# Side-chain replacements in a nanobody against Mini-ribonuclease 3

Target, Mini-ribonuclease 3 from Alicyclobacillaceae: MKQLWRVEDISPLGLAFIGDAIWEIYARNHCLNLGVRRPRDLHLRCTRYVAASAQAEALKMLEPVLNEAELEMVRRGRNQKSAHVRRNVDVLVYRYSTGFETLIGYLHATDQIERLHELAALALAYLDEIER

Starting nanobody: QVQLVESGGGLVQAGASLRLSCAASGSINDDSFQIIGWYRQAPGKQRELVAAIYIQYDATNYADSVKGRFTISRDRAKNMVYLQMNSLKPEDTAVYYCNFLQVNYYSAESSWGQGTQVTVSS

Computed backbone of the complex, before any changes:
Amino acid sequence: MKQLWRVEDISPLGLAFIGDAIWEIYARNHCLNLGVRRPRDLHLRCTRYVAASAQAEALKMLEPVLNEAELEMVRRGRNQKSAHVRRNVDVLVYRYSTGFETLIGYLHATDQIERLHELAALALAYLDEIER
Amino acid sequence: QVQLVESGGGLVQAGASLRLSCAASGSINDDSFQIIGWYRQAPGKQRELVAAIYIQYDATNYADSVKGRFTISRDRAKNMVYLQMNSLKPEDTAVYYCNFLQVNYYSAESSWGQGTQVTVSS
Repeated sequence: MKQLWRVEDISPLGLAFIGDAIWEIYARNHCLNLGVRRPRDLHLRCTRYVAASAQAEALKMLEPVLNEAELEMVRRGRNQKSAHVRRNVDVLVYRYSTGFETLIGYLHATDQIERLHELAALALAYLDEIER
Repeated sequence: QVQLVESGGGLVQAGASLRLSCAASGSINDDSFQIIGWYRQAPGKQRELVAAIYIQYDATNYADSVKGRFTISRDRAKNMVYLQMNSLKPEDTAVYYCNFLQVNYYSAESSWGQGTQVTVSS
């Protein structure tokens, strides 16, 4: 399905909305690449990448390698107020996860596929290293 | 594969300094994104990044808890990475690991040292 909308017309939360879905695809593919096969195990393993705390850790690790436009997208996502902060989630962790998803959504929506793969690969590799 | 050997750990008093060293050897893939750094793990806790050098990006990263006290540096000629740890606190007590992470479009490869213990007494 073609993208019929323009990035400049979308709020940072709108970019995070699609970024959440895009990151999920990377996380699920990663679980399959690790050899996980049973549906329950796929779901449980994938949570370790898509949880807000994991996204926040990934963003902190990526920040030093982001260019100026990417950092601006992160800042815009982190600065969004949300009326639906999930129970038991630190507000700062949630802001960081929103910044992460905004970045992913931005790269996807601007067709920066090679850069998106680069940052996703770094994030997934890092998350696996801290669980070692 | 890259091999890593850490040294420089030990038992020190709070406020003291230590310098950790990491010697790297073996095969390095120059067409990947390379991150060399120090992680630490206290008993019962998740391993956490302390400091890292992002080689191709010429950038560094530090955990908030060590900013201003720890400095990571690299000697390219000797294939050495250092962690200068100043103003040590009891909460810095952990096993410190050197890590070399290579990431490209298709894969990630990592190497870890065996770790060096740092113990900071009050």

The site was largely helical, comprising target residues between Lys60 and Val65 and between Arg115 and Arg132. The nanobody, numbered sequentially here, met it with all three CDR loops and part of the framework. All structures and outcomes were computed, and none was measured in a laboratory.

Each step modified the best design so far, termed the reference, and was compared with it. Replaced residues belong to the nanobody, and the partners they contact belong to the target.

## Step 1: Tyr105→Thr/Ala108→Tyr

In CDR3, Tyr105 packed against and hydrogen-bonded to target His117, while Ala108 only grazed Ala125. The pair appeared beneficial to predicted binding and became the reference. Thr105 kept little contact, but Tyr108 lay against Ala125 and Asp128, hydrogen-bonding to the latter. This added contact plausibly outweighed the loss, although neither replacement was tested alone.

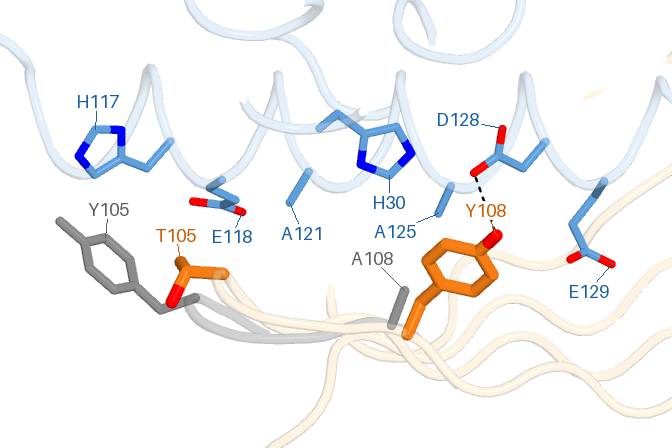
Tyr105→Thr/Ala108→Tyr near target His117, Ala125 and Asp128, with old side chains gray, new ones orange and target residues blue. Only one of the repeated predictions is pictured each time, with dashes for its possible hydrogen bonds; some don't hold up in repeat predictions, and the text doesn't count them.

## Step 2: Tyr57→Asp

Tyr57, in CDR2, rested on target Val65 and Leu122 and hydrogen-bonded to Glu118. With aspartate, the modelled hold on the target was much looser. Asp57 merely brushed Pro64, and a short acid was probably ill suited to a hydrophobic patch bordered by glutamate.

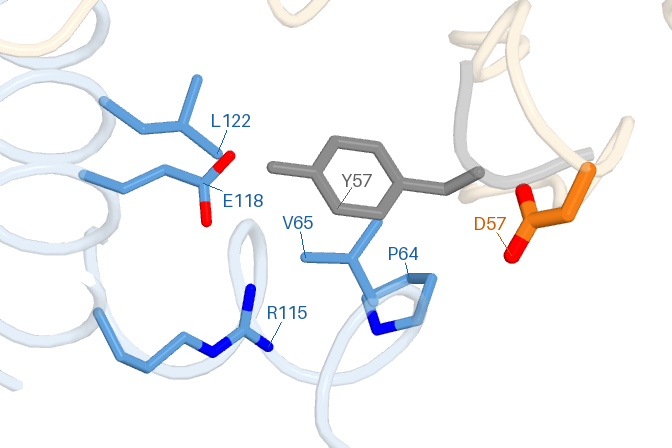
Tyr57→Asp with target Pro64, Val65, Glu118 and Leu122.

## Step 3: Tyr57→Val

Valine took the place of the ring that contacted Val65, Glu118 and Leu122. Predicted target engagement was reduced relative to the reference. Val57 scarcely reached Pro64 and Val65, suggesting that hydrophobicity could not make up for lost length.

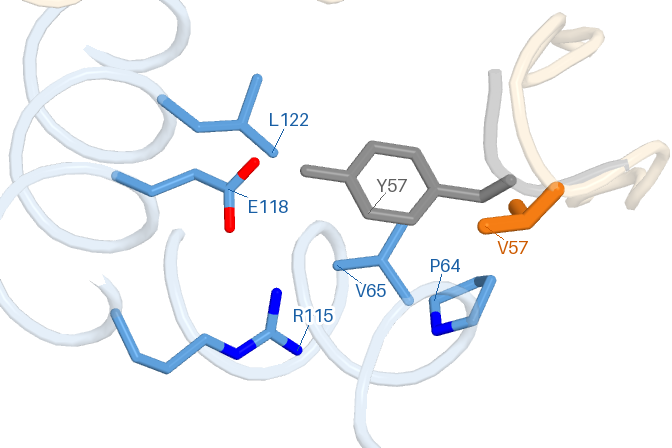
Tyr57→Val with target Pro64, Val65, Glu118 and Leu122.

## Step 4: Tyr108→Phe

This replacement removed the hydroxyl from Tyr108, which contacted Ala125 and hydrogen-bonded to Asp128. It greatly hurt predicted binding. Phe108 packed against His30 and Ala125 but lost Asp128, implicating the hydrogen bond as an important contribution.

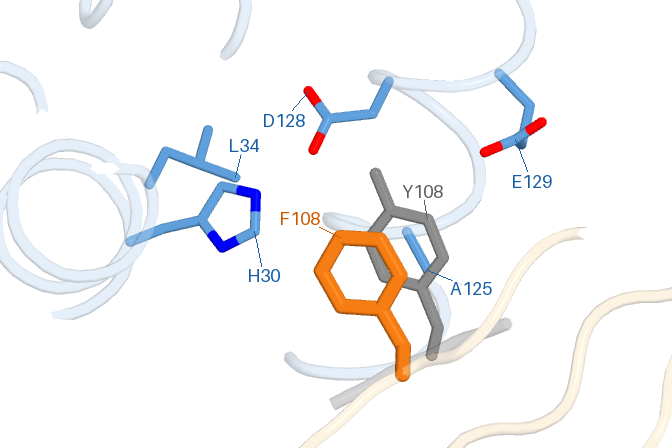
Tyr108→Phe with target His30, Ala125 and Asp128.

## Step 5: Tyr57→Asn

A small amide replaced the tyrosine spanning Val65, Glu118 and Leu122. The change appeared detrimental to modelled binding. Asn57 hydrogen-bonded to the Pro64 backbone, which apparently did not repay the loss of the original contacts.

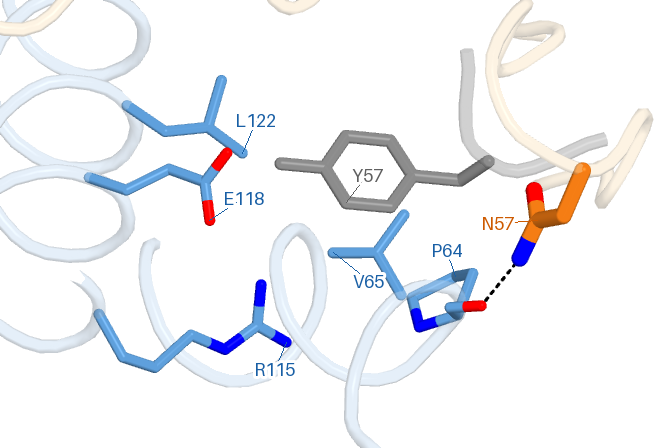
Tyr57→Asn with target Pro64, Val65, Glu118 and Leu122.

## Step 6: Ser110→Asn

Ser110, in CDR3, hydrogen-bonded to target Glu129. With asparagine, the predicted hold was far looser. The nanobody could not be placed reliably, so the cause remained uncertain; the amide may have fitted poorly beside Glu129, which nanobody Trp112 also engaged.

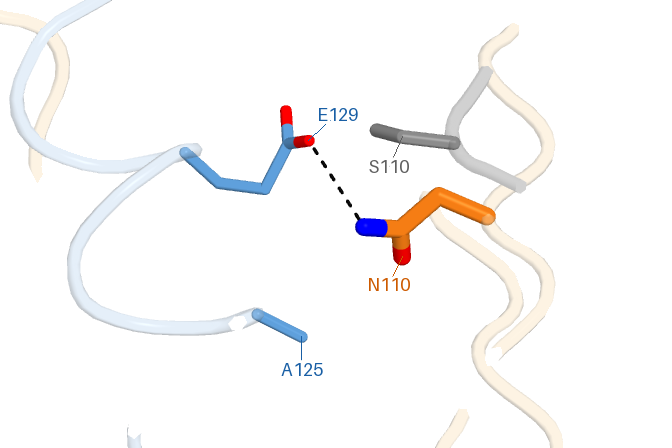
Ser110→Asn with target Ala125 and Glu129.

## Step 7: Tyr57→Thr/Tyr108→Gln

Two tyrosines were replaced, one contacting Val65, Glu118 and Leu122, the other Ala125 and Asp128. Computed engagement was comparable to that of the reference, which was retained. Gln108 preserved the Ala125 packing and the Asp128 hydrogen bond. Thr57 made no stable contact, but nanobody Phe33 moved onto Val65 and Leu122, perhaps compensating.

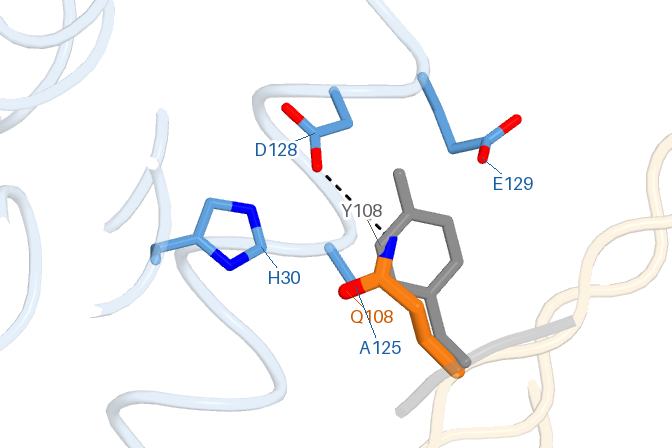
Tyr108→Gln with target Ala125, Asp128 and Glu129.

## Step 8: Thr105→Ile

Thr105 made only marginal contact with His117. Isoleucine neither helped nor hurt predicted binding and was not kept. Ile105 did pack against His117, suggesting that this contact counted for little.

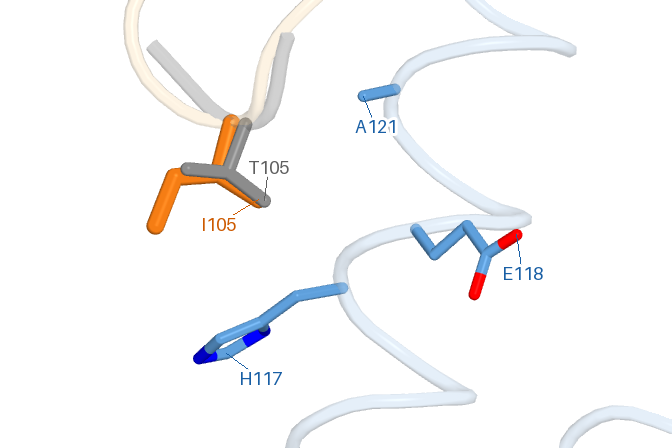
Thr105→Ile with target His117, Glu118 and Ala121.

## Step 9: Tyr54→Gly/Ser110→Thr

Tyr54, in CDR2, covered target Met61, Pro64 and Val65 and hydrogen-bonded to the Met61 backbone; Ser110 bonded to Glu129. The pair appeared strongly detrimental to predicted binding. Thr110 kept its hydrogen bond, but Gly54 hardly met the target, the pose shifted, and nanobody Tyr57 lost its contacts. Removal of the ring was the likelier cause, though it was not isolated.

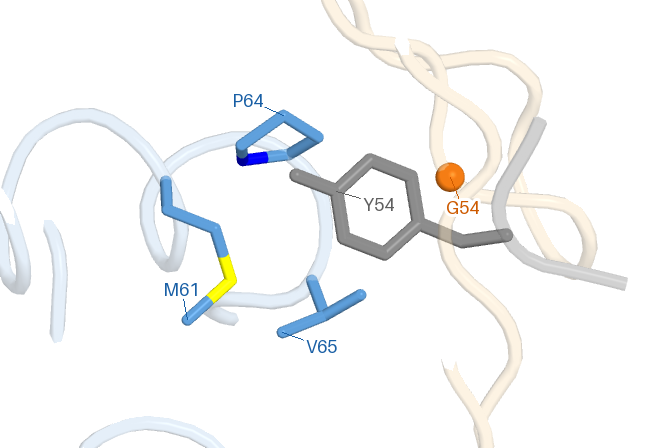
Tyr54→Gly with target Met61, Pro64 and Val65.

## Step 10: Thr105→Asn

Asparagine replaced the threonine that grazed His117. The modelled hold was neither tighter nor looser, and the reference stood. Asn105 had no persistent partner, consistent with a permissive position at the interface edge.

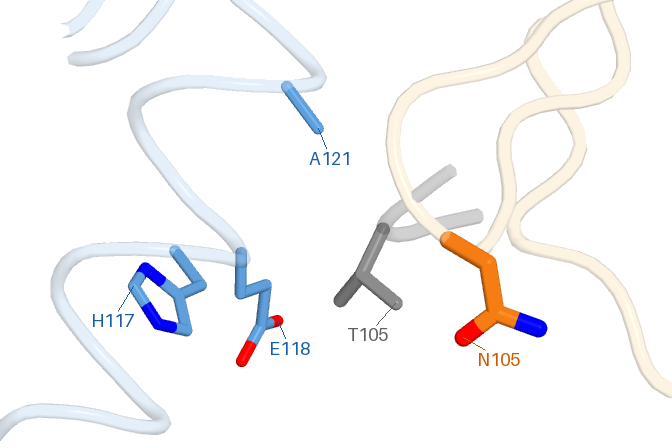
Thr105→Asn with target His117, Glu118 and Ala121.

## Step 11: Tyr54→His/Ala59→Leu

Tyr54 lay across Met61, Pro64 and Val65, and Ala59, also in CDR2, touched Pro64. Predicted engagement was sharply reduced, and no dependable pose emerged. A smaller, more polar ring or crowding by leucine could have been responsible.

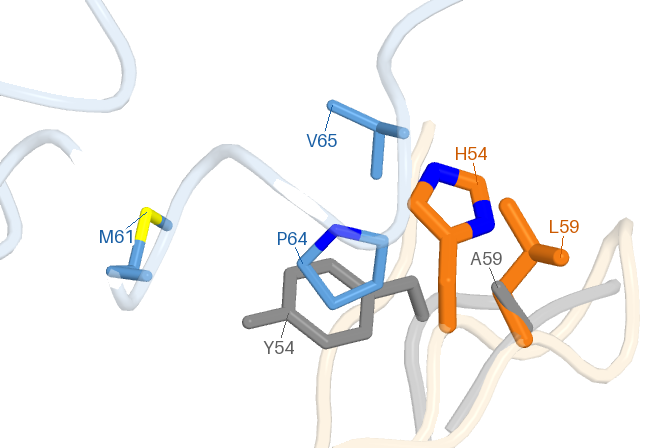
Tyr54→His/Ala59→Leu laid onto the reference pose, with target Met61, Pro64 and Val65.

## Step 12: Phe33→Tyr/Tyr108→Arg

Phe33, in CDR1, packed against target Glu118, and Tyr108 against Ala125 and Asp128. Together the replacements severely hurt predicted binding. The modelled placement was too uncertain for contacts to explain the loss.

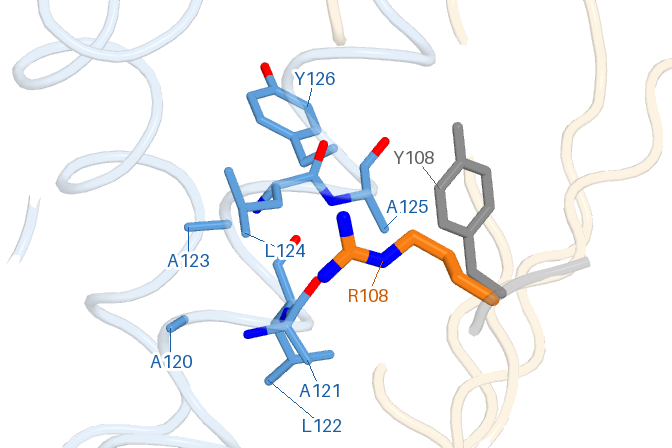
Tyr108→Arg laid onto the reference pose, with target residues Ala120 to Tyr126.

## Step 13: Tyr57→Phe

Tyr57, which contacted Val65 and Leu122 and hydrogen-bonded to Glu118, lost only its hydroxyl. This appeared detrimental to computed binding. Phe57 retained Val65 alone, so the hydroxyl may have helped position the ring in this reference.

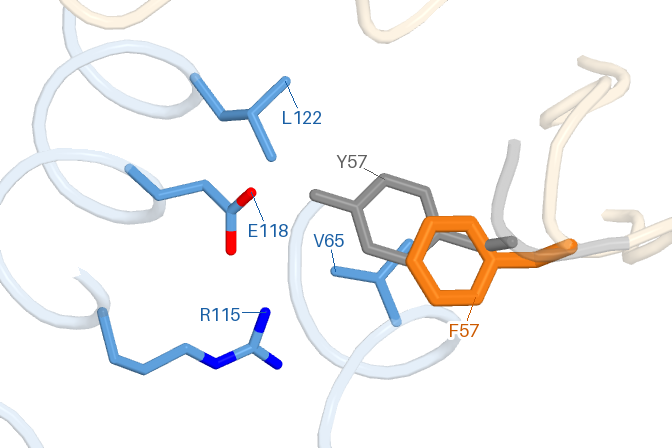
Tyr57→Phe with target Val65, Glu118 and Leu122.

## Step 14: Tyr54→Pro

Proline replaced the tyrosine covering Met61, Pro64 and Val65. The predicted hold was much looser, with no well-defined pose. Proline presumably removed that packing and may also have distorted CDR2.

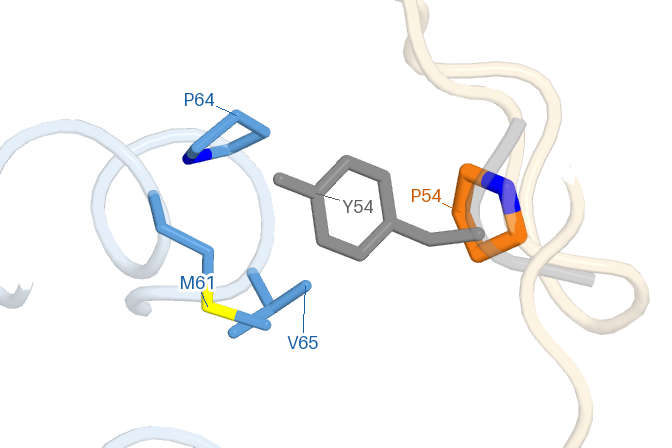
Tyr54→Pro laid onto the reference pose, with target Met61, Pro64 and Val65.

## Step 15: Tyr108→Arg

Arginine alone was introduced at the tyrosine contacting Ala125 and Asp128. Modelled engagement fell far below that of the reference. Yet Arg108 kept the packing and formed salt bridges with Asp128 and Glu129, so the contacts did not explain the result. This replacement could by itself have accounted for the loss in step 12.

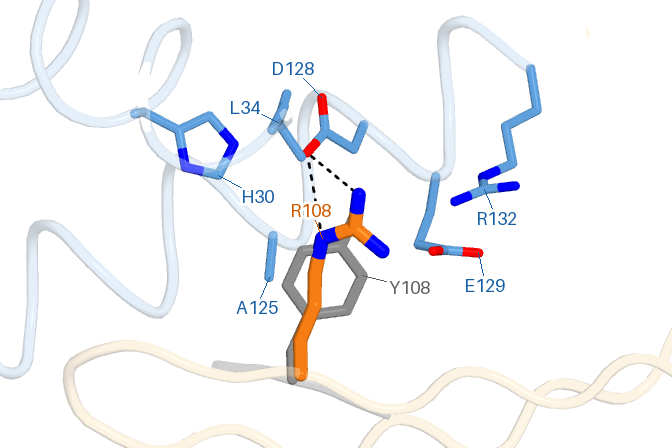
Tyr108→Arg with target Ala125, Asp128, Glu129 and Arg132.

## Step 16: Phe33→Asn/Tyr54→Leu

Phe33 contacted Glu118, and Tyr54 contacted Met61, Pro64 and Val65. Replacing both greatly hurt predicted binding. Asn33 lay against Leu122, while Leu54 kept only Val65 and lacked the backbone hydrogen bond. Reduced coverage was a plausible cause, but the two effects could not be separated.

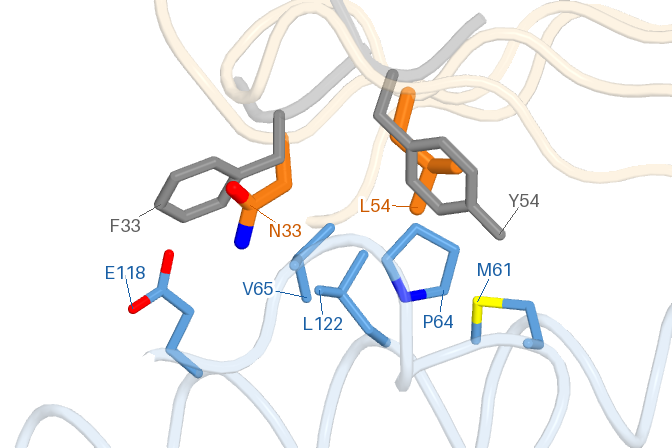
Phe33→Asn/Tyr54→Leu with target Met61, Pro64, Val65, Glu118 and Leu122.

## Step 17: Asp31→Gly

Asp31, in CDR1, had no lasting contact with the target. Glycine appeared beneficial to predicted binding, and this design became the reference. Gly31 made no stable contact either, but nanobody Phe33 gained Val65 and Leu122, and Ile35 gained Met61. Meanwhile, Tyr57 released Glu118 and Leu122, and Ala59 left Pro64. Added flexibility, or removal of a negative charge facing an acid-rich site, may have let CDR1 settle closer.

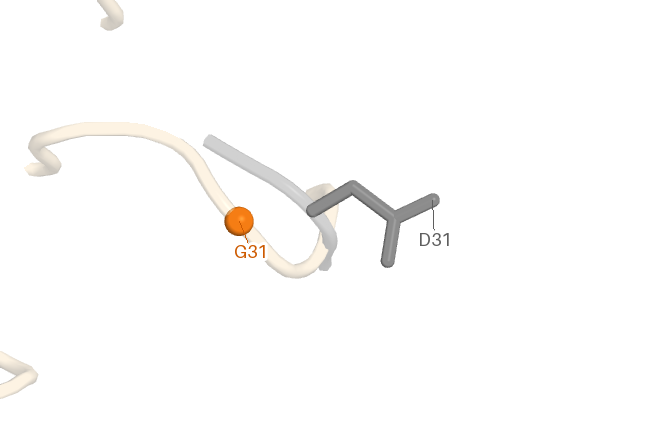
Asp31→Gly with the previous nanobody laid onto the new pose and no target residue near enough to be drawn.

## Step 18: Phe33→Leu/Ser110→Lys

Phe33 now spanned Val65, Glu118 and Leu122, and Ser110 still bonded to Glu129. With both replaced, the predicted hold was looser. Leu33 kept only Leu122. Lys110 formed a salt bridge with Glu129, but the hydrogen bonds from nanobody Asn99 to Glu129 and Gln46 to Glu131 disappeared. Either the reduced packing or the disturbed polar network could have contributed.

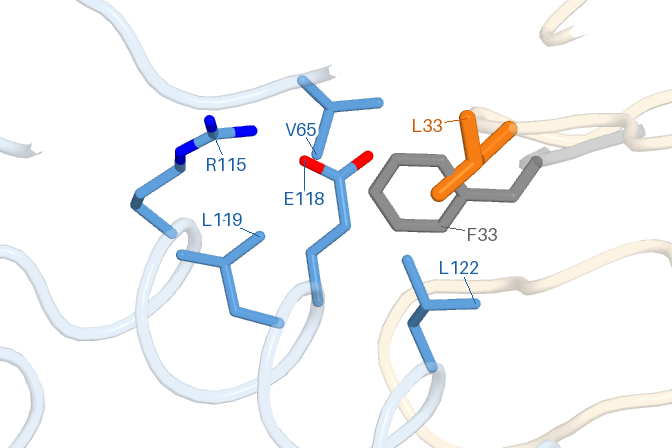
Phe33→Leu with target Val65, Glu118 and Leu122.

## Resulting design

The best design carried Asp31→Gly/Tyr105→Thr/Ala108→Tyr. Its interface was modelled with confidence, and its predicted binding was far better than that of the starting nanobody.

Sequence: QVQLVESGGGLVQAGASLRLSCAASGSINDGSFQIIGWYRQAPGKQRELVAAIYIQYDATNYADSVKGRFTISRDRAKNMVYLQMNSLKPEDTAVYYCNFLQVNTYSYESSWGQGTQVTVSS

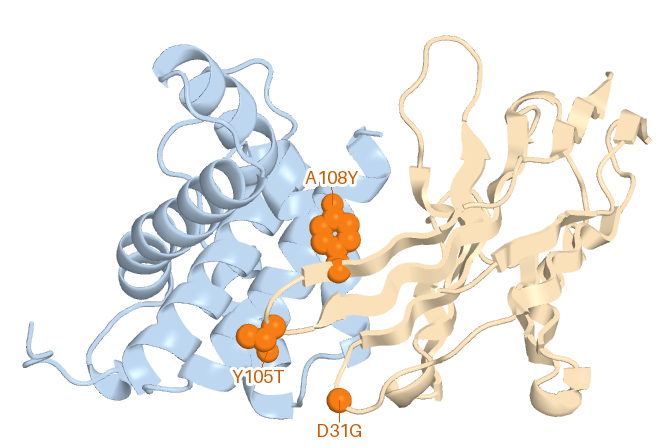
The whole complex, with the target pale blue, the nanobody pale orange and side chains differing from the start as orange spheres.

## What the predictions favored

The predictions favored aromatic coverage of the target's hydrophobic patch at Met61, Pro64, Val65 and Leu122. Nanobody Tyr54 supplied packing and a backbone hydrogen bond, and every variant lacking it fared far worse, although only proline was tested alone. Phe33 and Ile35 added coverage, aided by glycine at position 31. Tyrosine was preferred to every single replacement at position 57, but its Glu118 bond appeared dispensable when Phe33 covered Val65 and Leu122.

At target Asp128 and Glu129, the predictions favored neutral hydrogen-bond donors. Position 108 suited tyrosine, or possibly glutamine, and position 110 suited serine, joined at Glu129 by nanobody Asn99 and Trp112. Nanobody Leu101 and Val103 packed along the same helix, with framework Tyr39 and Leu49 against Tyr126, though none of these was varied. Position 105 tolerated threonine, isoleucine and asparagine.

The predictions argued against aspartate at 57, proline at 54, phenylalanine at 108 and asparagine at 110. They also gave no support to placing positive charges opposite Asp128 and Glu129, since both variants that formed salt bridges there were predicted to bind less well.